# A helical minibinder against a streptococcal XRE-family domain

The binder covered a largely hydrophobic surface, made of helices and adjoining loops, on the XRE-family helix-turn-helix domain of a DNA-binding transcriptional regulator from Streptococcus. Aromatic and aliphatic side chains filled this surface, and aspartates lay along its border. Every structure here, and the effect of every mutation on binding, was predicted rather than measured.

Target sequence: MKNNTIQLSKNIKKHCLMKDMSQNELALRIGVSHQAISKWEIGENFPDFMSLISLAQLFEVSLDSLVYQDDLLF

Starting binder, 91 residues: LKKPEARRRRRRRLAEQAPEIYREAQRVAKRIYRPLNGGDDRDFDGVIRLIRRDFNIILARYANYDDDNEAIIRIAVEIYRIILRILRERA

In silico complex, binder last:
Amino acid sequence: MKNNTIQLSKNIKKHCLMKDMSQNELALRIGVSHQAISKWEIGENFPDFMSLISLAQLFEVSLDSLVYQDDLLF
Amino acid sequence: LKKPEARRRRRRRLAEQAPEIYREAQRVAKRIYRPLNGGDDRDFDGVIRLIRRDFNIILARYANYDDDNEAIIRIAVEIYRIILRILRERA
């Protein structure tokens, strides 16, 4: 059984890499500053609820996967 | 006579934030629902009523947690699961 650890910061970074998307490109698509994206990727800040949904929709994954997936490549 | 309001943030429980979290849940549900229903909100009141019921169950589970980002993220995931289930059942 996988633990219920939040992996959000790591998974945002991994999904950007998988989509070949820069922080600036993600920021434009989500409607936030690229500094906000950077802080999310290092865990300094967390997205609000609407931004979480926008990320999940953009990356085409469930919010469960975005937040909790520890082995993203599976 | 005035109270120092700047210090209340440090001790808030998630139950005190319930109205704000619920409003976010409604916005999320509408954002997911509108593309599926061509922008028509007529059926949305039923979705909101079901979300309210299940949201209260989730909030009761987290009632004694402090207001922190981890708890809020976990609640967001649970609300998202509810929204998707309801929308799938109504499709």

Helix 3 of the binder stretched across the target from I6 and F46 to L63 and D64, while helix 1 lay against the target's F49, M50 and I53. Each design was made from the running best and compared with it. Mutations always refer to the binder.

## The contact faces of helices 3 and 1

The first design combined I73V/R74I in helix 3. I73 had nestled among the target's I6, F46, L52 and V67, while R74 had touched N4, I6 and Y68 and hydrogen-bonded to the N4 backbone. The design scored far below the start, and no reliable binding arrangement emerged. Shortening a hydrophobic contact and removing a hydrogen-bond donor were both possible causes.

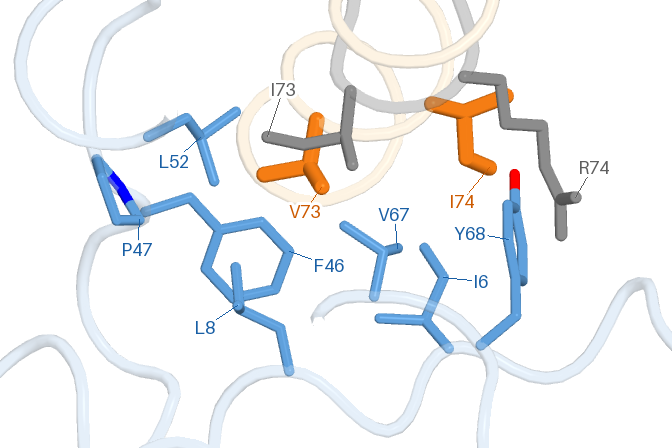
I73V/R74I near target I6, F46, L52, V67 and Y68, with old side chains in gray, new ones in orange and target residues in blue. Throughout, dashed lines are the polar contacts of just the one model drawn; the discussion ignores those that don't recur across predictions.

E24V/R81Y changed two charged residues. E24, in helix 1, had rested against the target's F49, and R81, in helix 3, had formed a salt bridge with D64. Predicted binding was greatly reduced, and the binder could not be placed with confidence. Tyrosine cannot supply the charge for that salt bridge, although the valine may also have contributed.

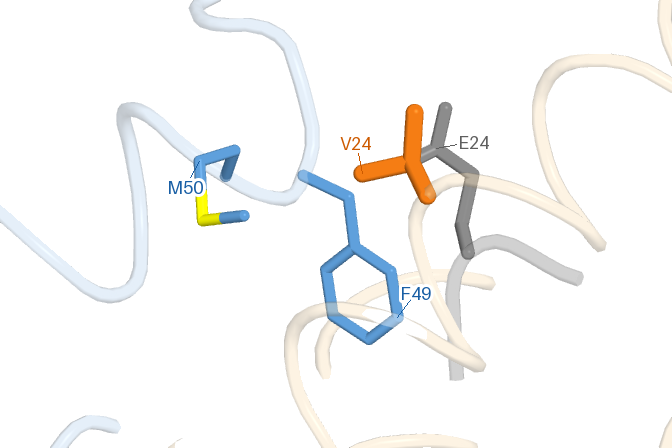
E24V beside target F49 and M50.

## The periphery

Q17R added a positive charge at a helix 1 position that had no consistent contact with the target. Predicted binding was essentially unchanged. The arginine found no partner either, which probably explained the indifference, and binder R74 lost its packing against N4 at no evident cost.

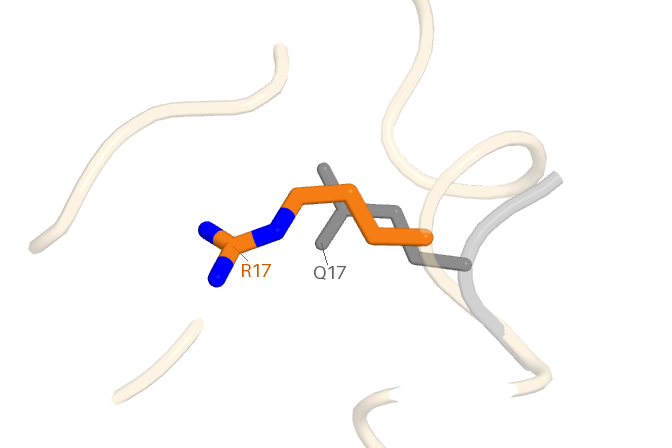
Q17R, with no target residue close enough to be drawn.

G46E replaced a glycine in helix 2 that also lay clear of the target. The design scored level with the start, which remained the running best. The glutamate stayed outside the interface, and a new contact between binder I32 and target I53 brought no apparent benefit.

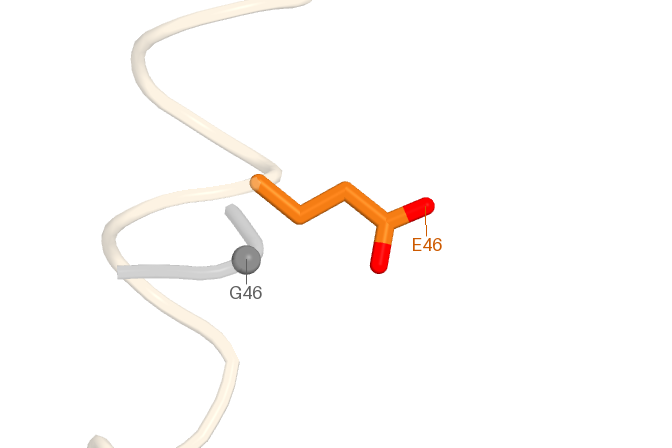
G46E, with no target residue in range.

## The middle of helix 3

V77H altered a valine that had been surrounded by the target's L63, D64, V67 and Y68. The score fell far below that of the running best, and no convincing complex was predicted. A larger, more polar ring was probably a poor fit for this mostly hydrophobic recess.

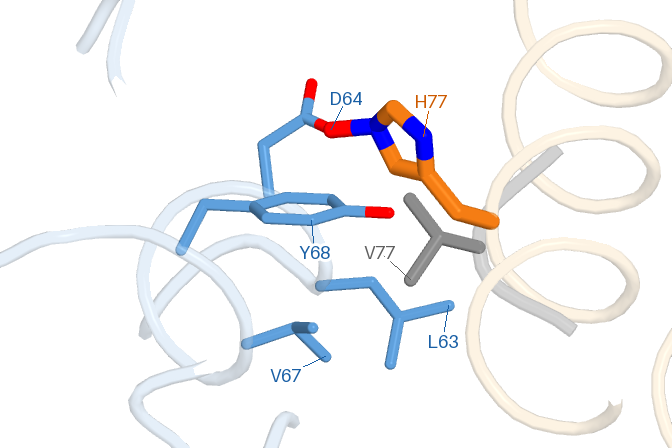
V77H among target L63, D64, V67 and Y68.

V77I/I79V added a carbon in the same recess and removed one from I79, which had leaned on the target's F49. Predicted binding dropped sharply, again leaving the binder's placement uncertain. Crowding at position 77, weaker packing at 79, or both could have been responsible.

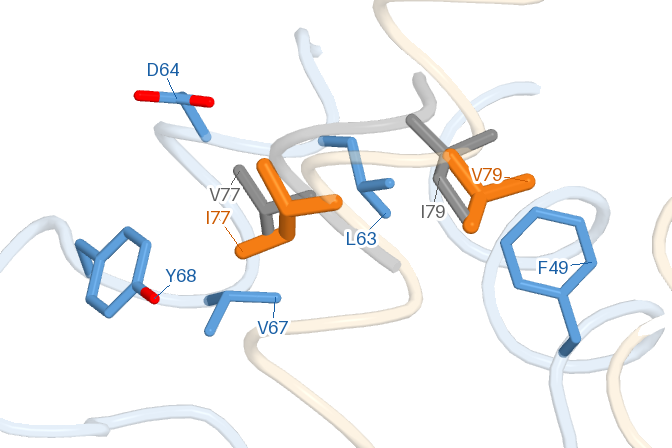
V77I/I79V with target F49, L63, D64, V67 and Y68.

A76S added a hydroxyl to an alanine that had faced the target's F49. This design scored above the start and became the running best. The serine still touched F49 and showed no new hydrogen bond to the target, while R74 lost its packing against N4. The contacts did not explain the gain.

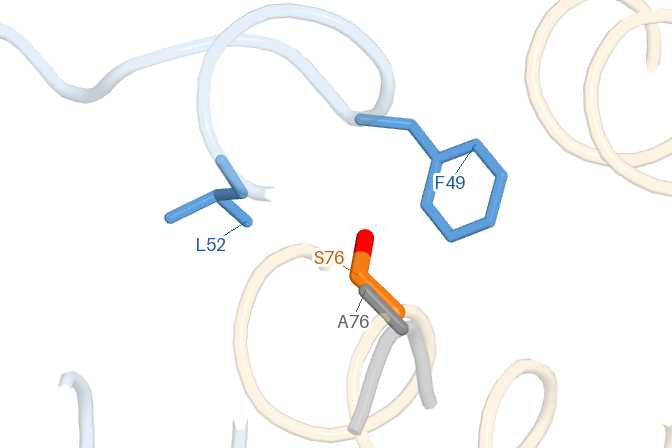
A76S beside target F49 and L52.

V77F put an aromatic ring in place of the valine enclosed by the target's L63, D64, V67 and Y68. Predicted binding was severely reduced, with no trustworthy model of the complex. Phenylalanine is nonpolar, so size was the likelier problem: histidine, isoleucine and phenylalanine all exceed valine, although isoleucine had been tested only with a second mutation.

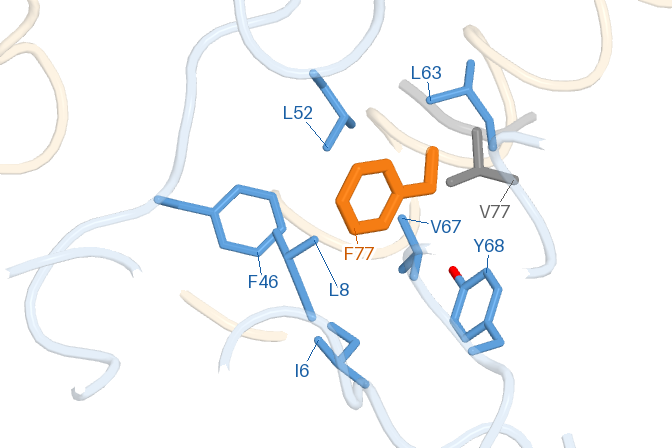
V77F near target I6, L63, V67 and Y68.

I73V was next made alone. In the running best, I73 had reached the target's I6, L8, F46, L52 and V67. The score hardly moved, and the mutation was not retained. Valine gave up L52 but kept the other partners, so a shorter branched side chain appeared sufficient. This cast suspicion on R74I in the first design, though the background now included S76.

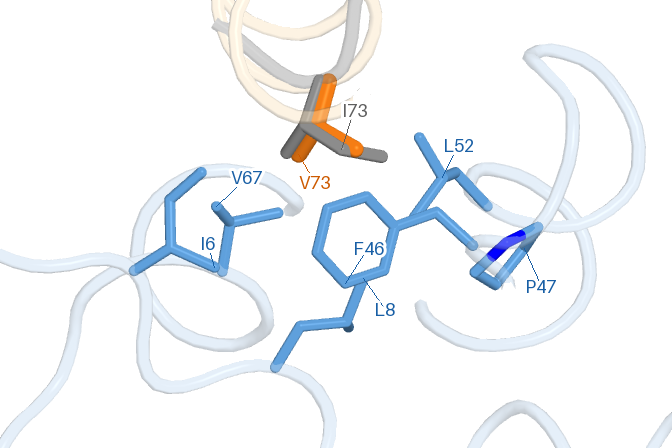
I73V among target I6, L8, F46, L52 and V67.

## The rims at N4 and D48

R13E/R74H replaced two arginines. R13, in helix 1, had only grazed the target's N45, whereas R74 had bonded to the N4 backbone and lain against I6 and Y68. Predicted binding stayed about the same, and the running best stood. E13 made no lasting contact. H74 touched N3, I6 and Y68 and hydrogen-bonded to Y68, while binder E70 gained contact with F46. The new hydrogen bond may have compensated for the lost one.

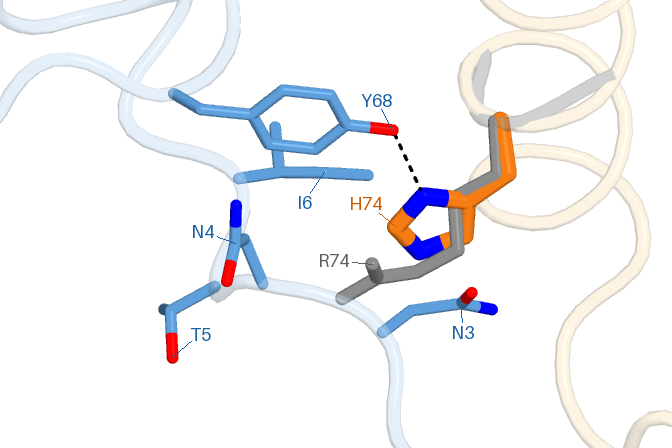
R74H near target N3, N4, I6 and Y68.

E24Q exchanged a carboxylate for an amide. E24 had touched the target's F49 and M50, with its negative charge close to that of D48. Predicted binding was improved, and Q24 was carried forward alongside S76. Glutamine kept the packing and formed hydrogen bonds to D48 and to the backbone of F49 and M50. Relief of charge repulsion, the new bonds, or both could have accounted for the gain.

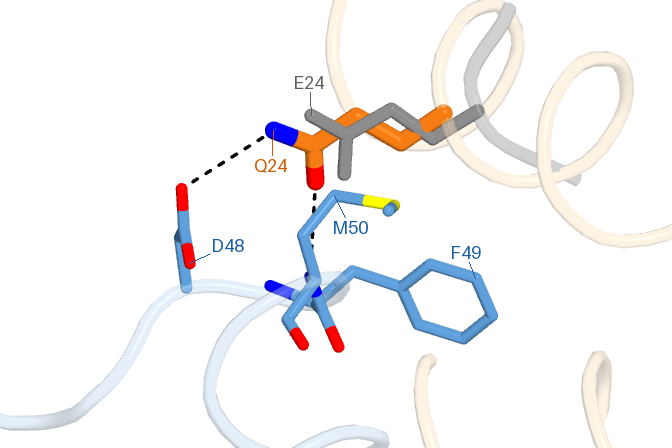
E24Q beside target D48, F49 and M50.

E70D/R74Q shortened two helix 3 residues that had both touched the target's I6; R74 had also met Y68 and the N4 backbone. The pair scored well below the running best, by a large margin. Both new residues kept their main packing partners, and binder I83 gained contact with F49, but Q74 made no hydrogen bond to the target. That loss was a plausible cause, as was aspartate's weaker preference for helices.

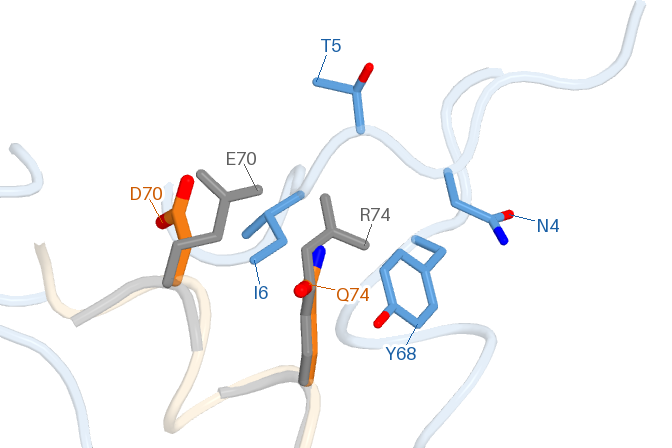
E70D/R74Q near target N4, T5, I6 and Y68.

Q24N shortened the amide that had bonded to the target's D48 and the backbone of F49 and M50. The design scored on a par with the running best, so glutamine stayed. Asparagine still touched F49 and M50 but lost the hydrogen bonds, and binder E20 came near the like-charged D48. The earlier gain therefore probably owed more to removing the charge at position 24 than to those bonds. Uncharged valine had fared badly here, but only in company with R81Y.

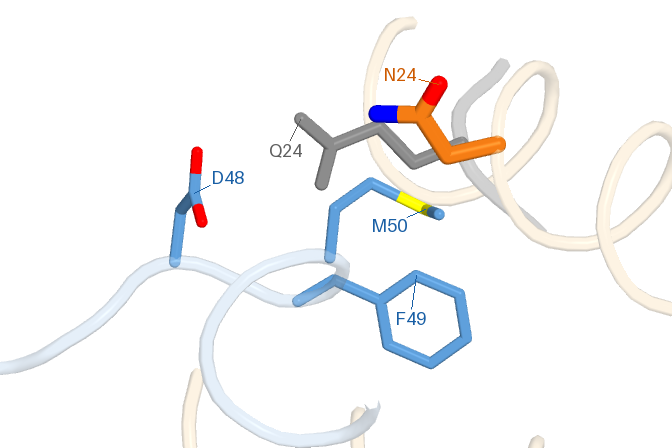
Q24N beside target D48, F49 and M50.

## Helix 1 and the I6 side of the interface

R13K/V28W made two changes in helix 1. R13 had no persistent partner in the running best, while V28 had touched the target's F49 and M50. The design scored above the running best and replaced it, with both mutations retained. K13 remained out of contact, and W28 lay against F49 and I53. Elsewhere, binder Y80 left F49 and bonded to the L63 backbone, while Q24 and R81 gained packing with D48 and D64, respectively. A broad indole covering hydrophobic surface was a plausible explanation, but neither mutation was tested alone.

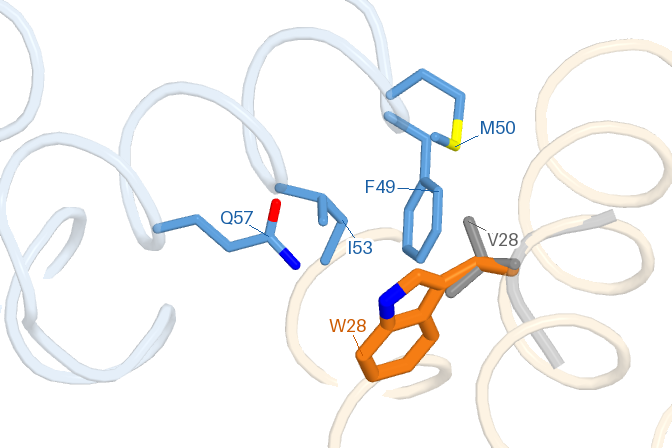
V28W near target F49, M50, I53 and Q57.

I21N/R74I made a helix 1 position polar and a helix 3 position nonpolar. I21 had no regular target contact; R74 had touched I6 and now hydrogen-bonded to both Y68 and the N4 backbone. Predicted binding was much reduced. N21 found no partner, I74 kept only I6, and Q24 lost its bonds to D48 and the F49 backbone. New packing by binder R31, E70 and I73 did not make up the difference. The result fitted a need for hydrogen bonding at 74, though I21N could have shared the blame.

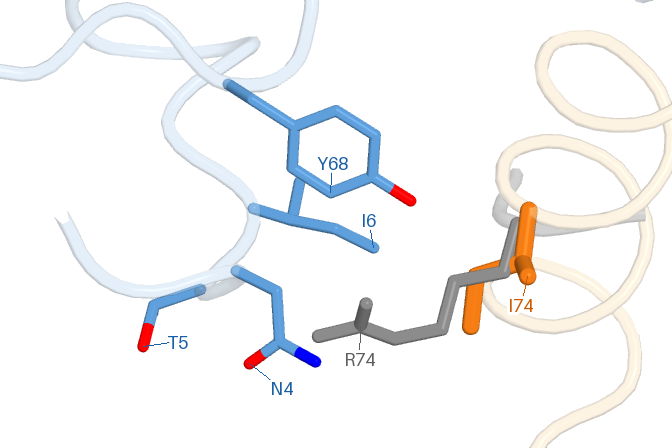
R74I near target N4, T5, I6 and Y68.

I73M introduced a longer, unbranched side chain where isoleucine had met the target's I6, L8, F46 and V67. It scored far below the running best. Methionine reached L52 but lost L8; farther along the helix, Y80 lost its bond to the L63 backbone and R81 its packing against D64. Since valine had been tolerated, this site probably suited a compact, branched shape, and methionine may have disturbed the seating of the helix.

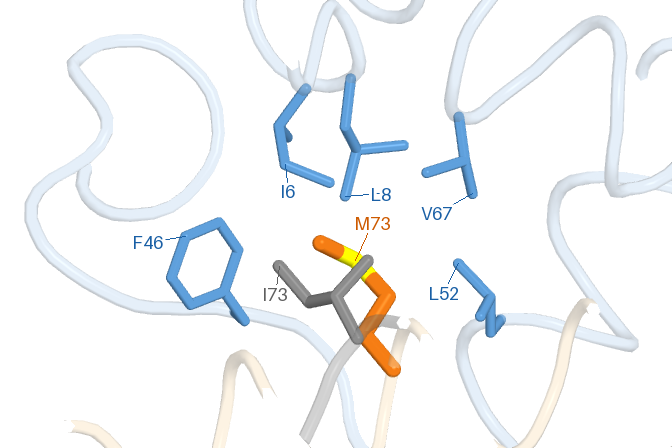
I73M among target I6, L8, F46, L52 and V67.

Q17R/I21N changed two helix 1 residues, neither of which had been in sustained contact with the target. Predicted binding was reduced, though less drastically. R17 brushed F46, N21 touched F49 and bonded to its backbone, and binder R81 lost packing against D64. The added contacts did not explain the decline. Because Q17R alone had been neutral in the starting binder, I21N was the likelier cause, perhaps through an effect on the binder's own fold.

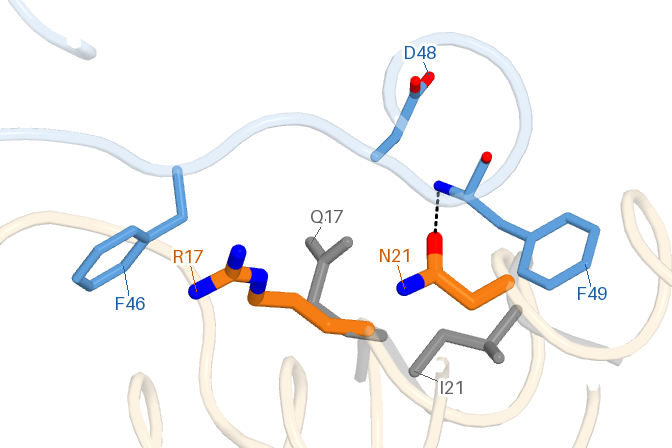
Q17R/I21N near target F46, D48 and F49.

E16A removed a negative charge from a helix 1 position that had not engaged the target. Predicted binding showed no real change, and the mutation was left out. Alanine was likewise out of contact, so it probably had little to influence.

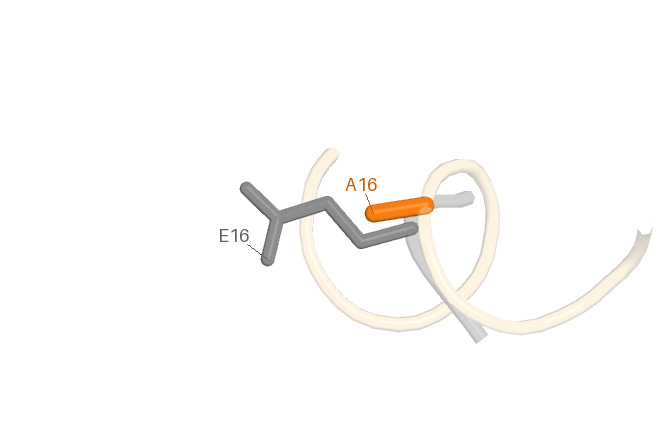
E16A, with no target residue near enough to be shown.

## What the target surface favored

The best design overall carried R13K/E24Q/V28W/A76S. It scored far above the start, and its interface was predicted with confidence.

Final binder: LKKPEARRRRRRKLAEQAPEIYRQAQRWAKRIYRPLNGGDDRDFDGVIRLIRRDFNIILARYANYDDDNEAIIRISVEIYRIILRILRERA

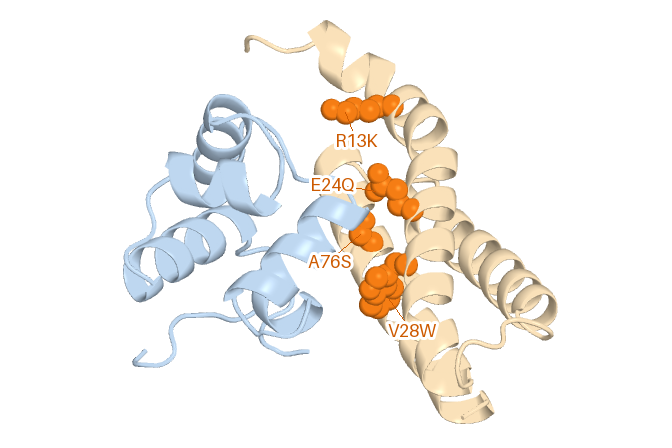
The final complex, with the target in pale blue, the binder in pale orange and side chains that differ from the start as orange spheres.

The predictions favored compact, branched hydrophobic residues in the middle of helix 3: isoleucine or valine at 73, against the target's I6, L8, F46 and V67, and valine at 77, among L63, D64, V67 and Y68. The target's F49 was surrounded by the binder's Q24, A25, W28, S76 and I79, while W28 and Y80 covered I53. Serine was preferred to alanine at 76 for reasons that remained unclear, and tryptophan at 28 was supported only together with K13.

At the rims, the predictions favored a neutral amide at 24 beside the target's D48, and a residue at 74 that reached the N4 backbone or Y68 with a hydrogen bond, as arginine and histidine did. The best design also kept R81 paired with D64. The choices to avoid were a negative charge at 24, larger side chains at 77 and methionine at 73, and, on less direct evidence, isoleucine or glutamine at 74 and asparagine at 21. Single mutations at the outlying positions 16, 17 and 46 offered no predicted gain.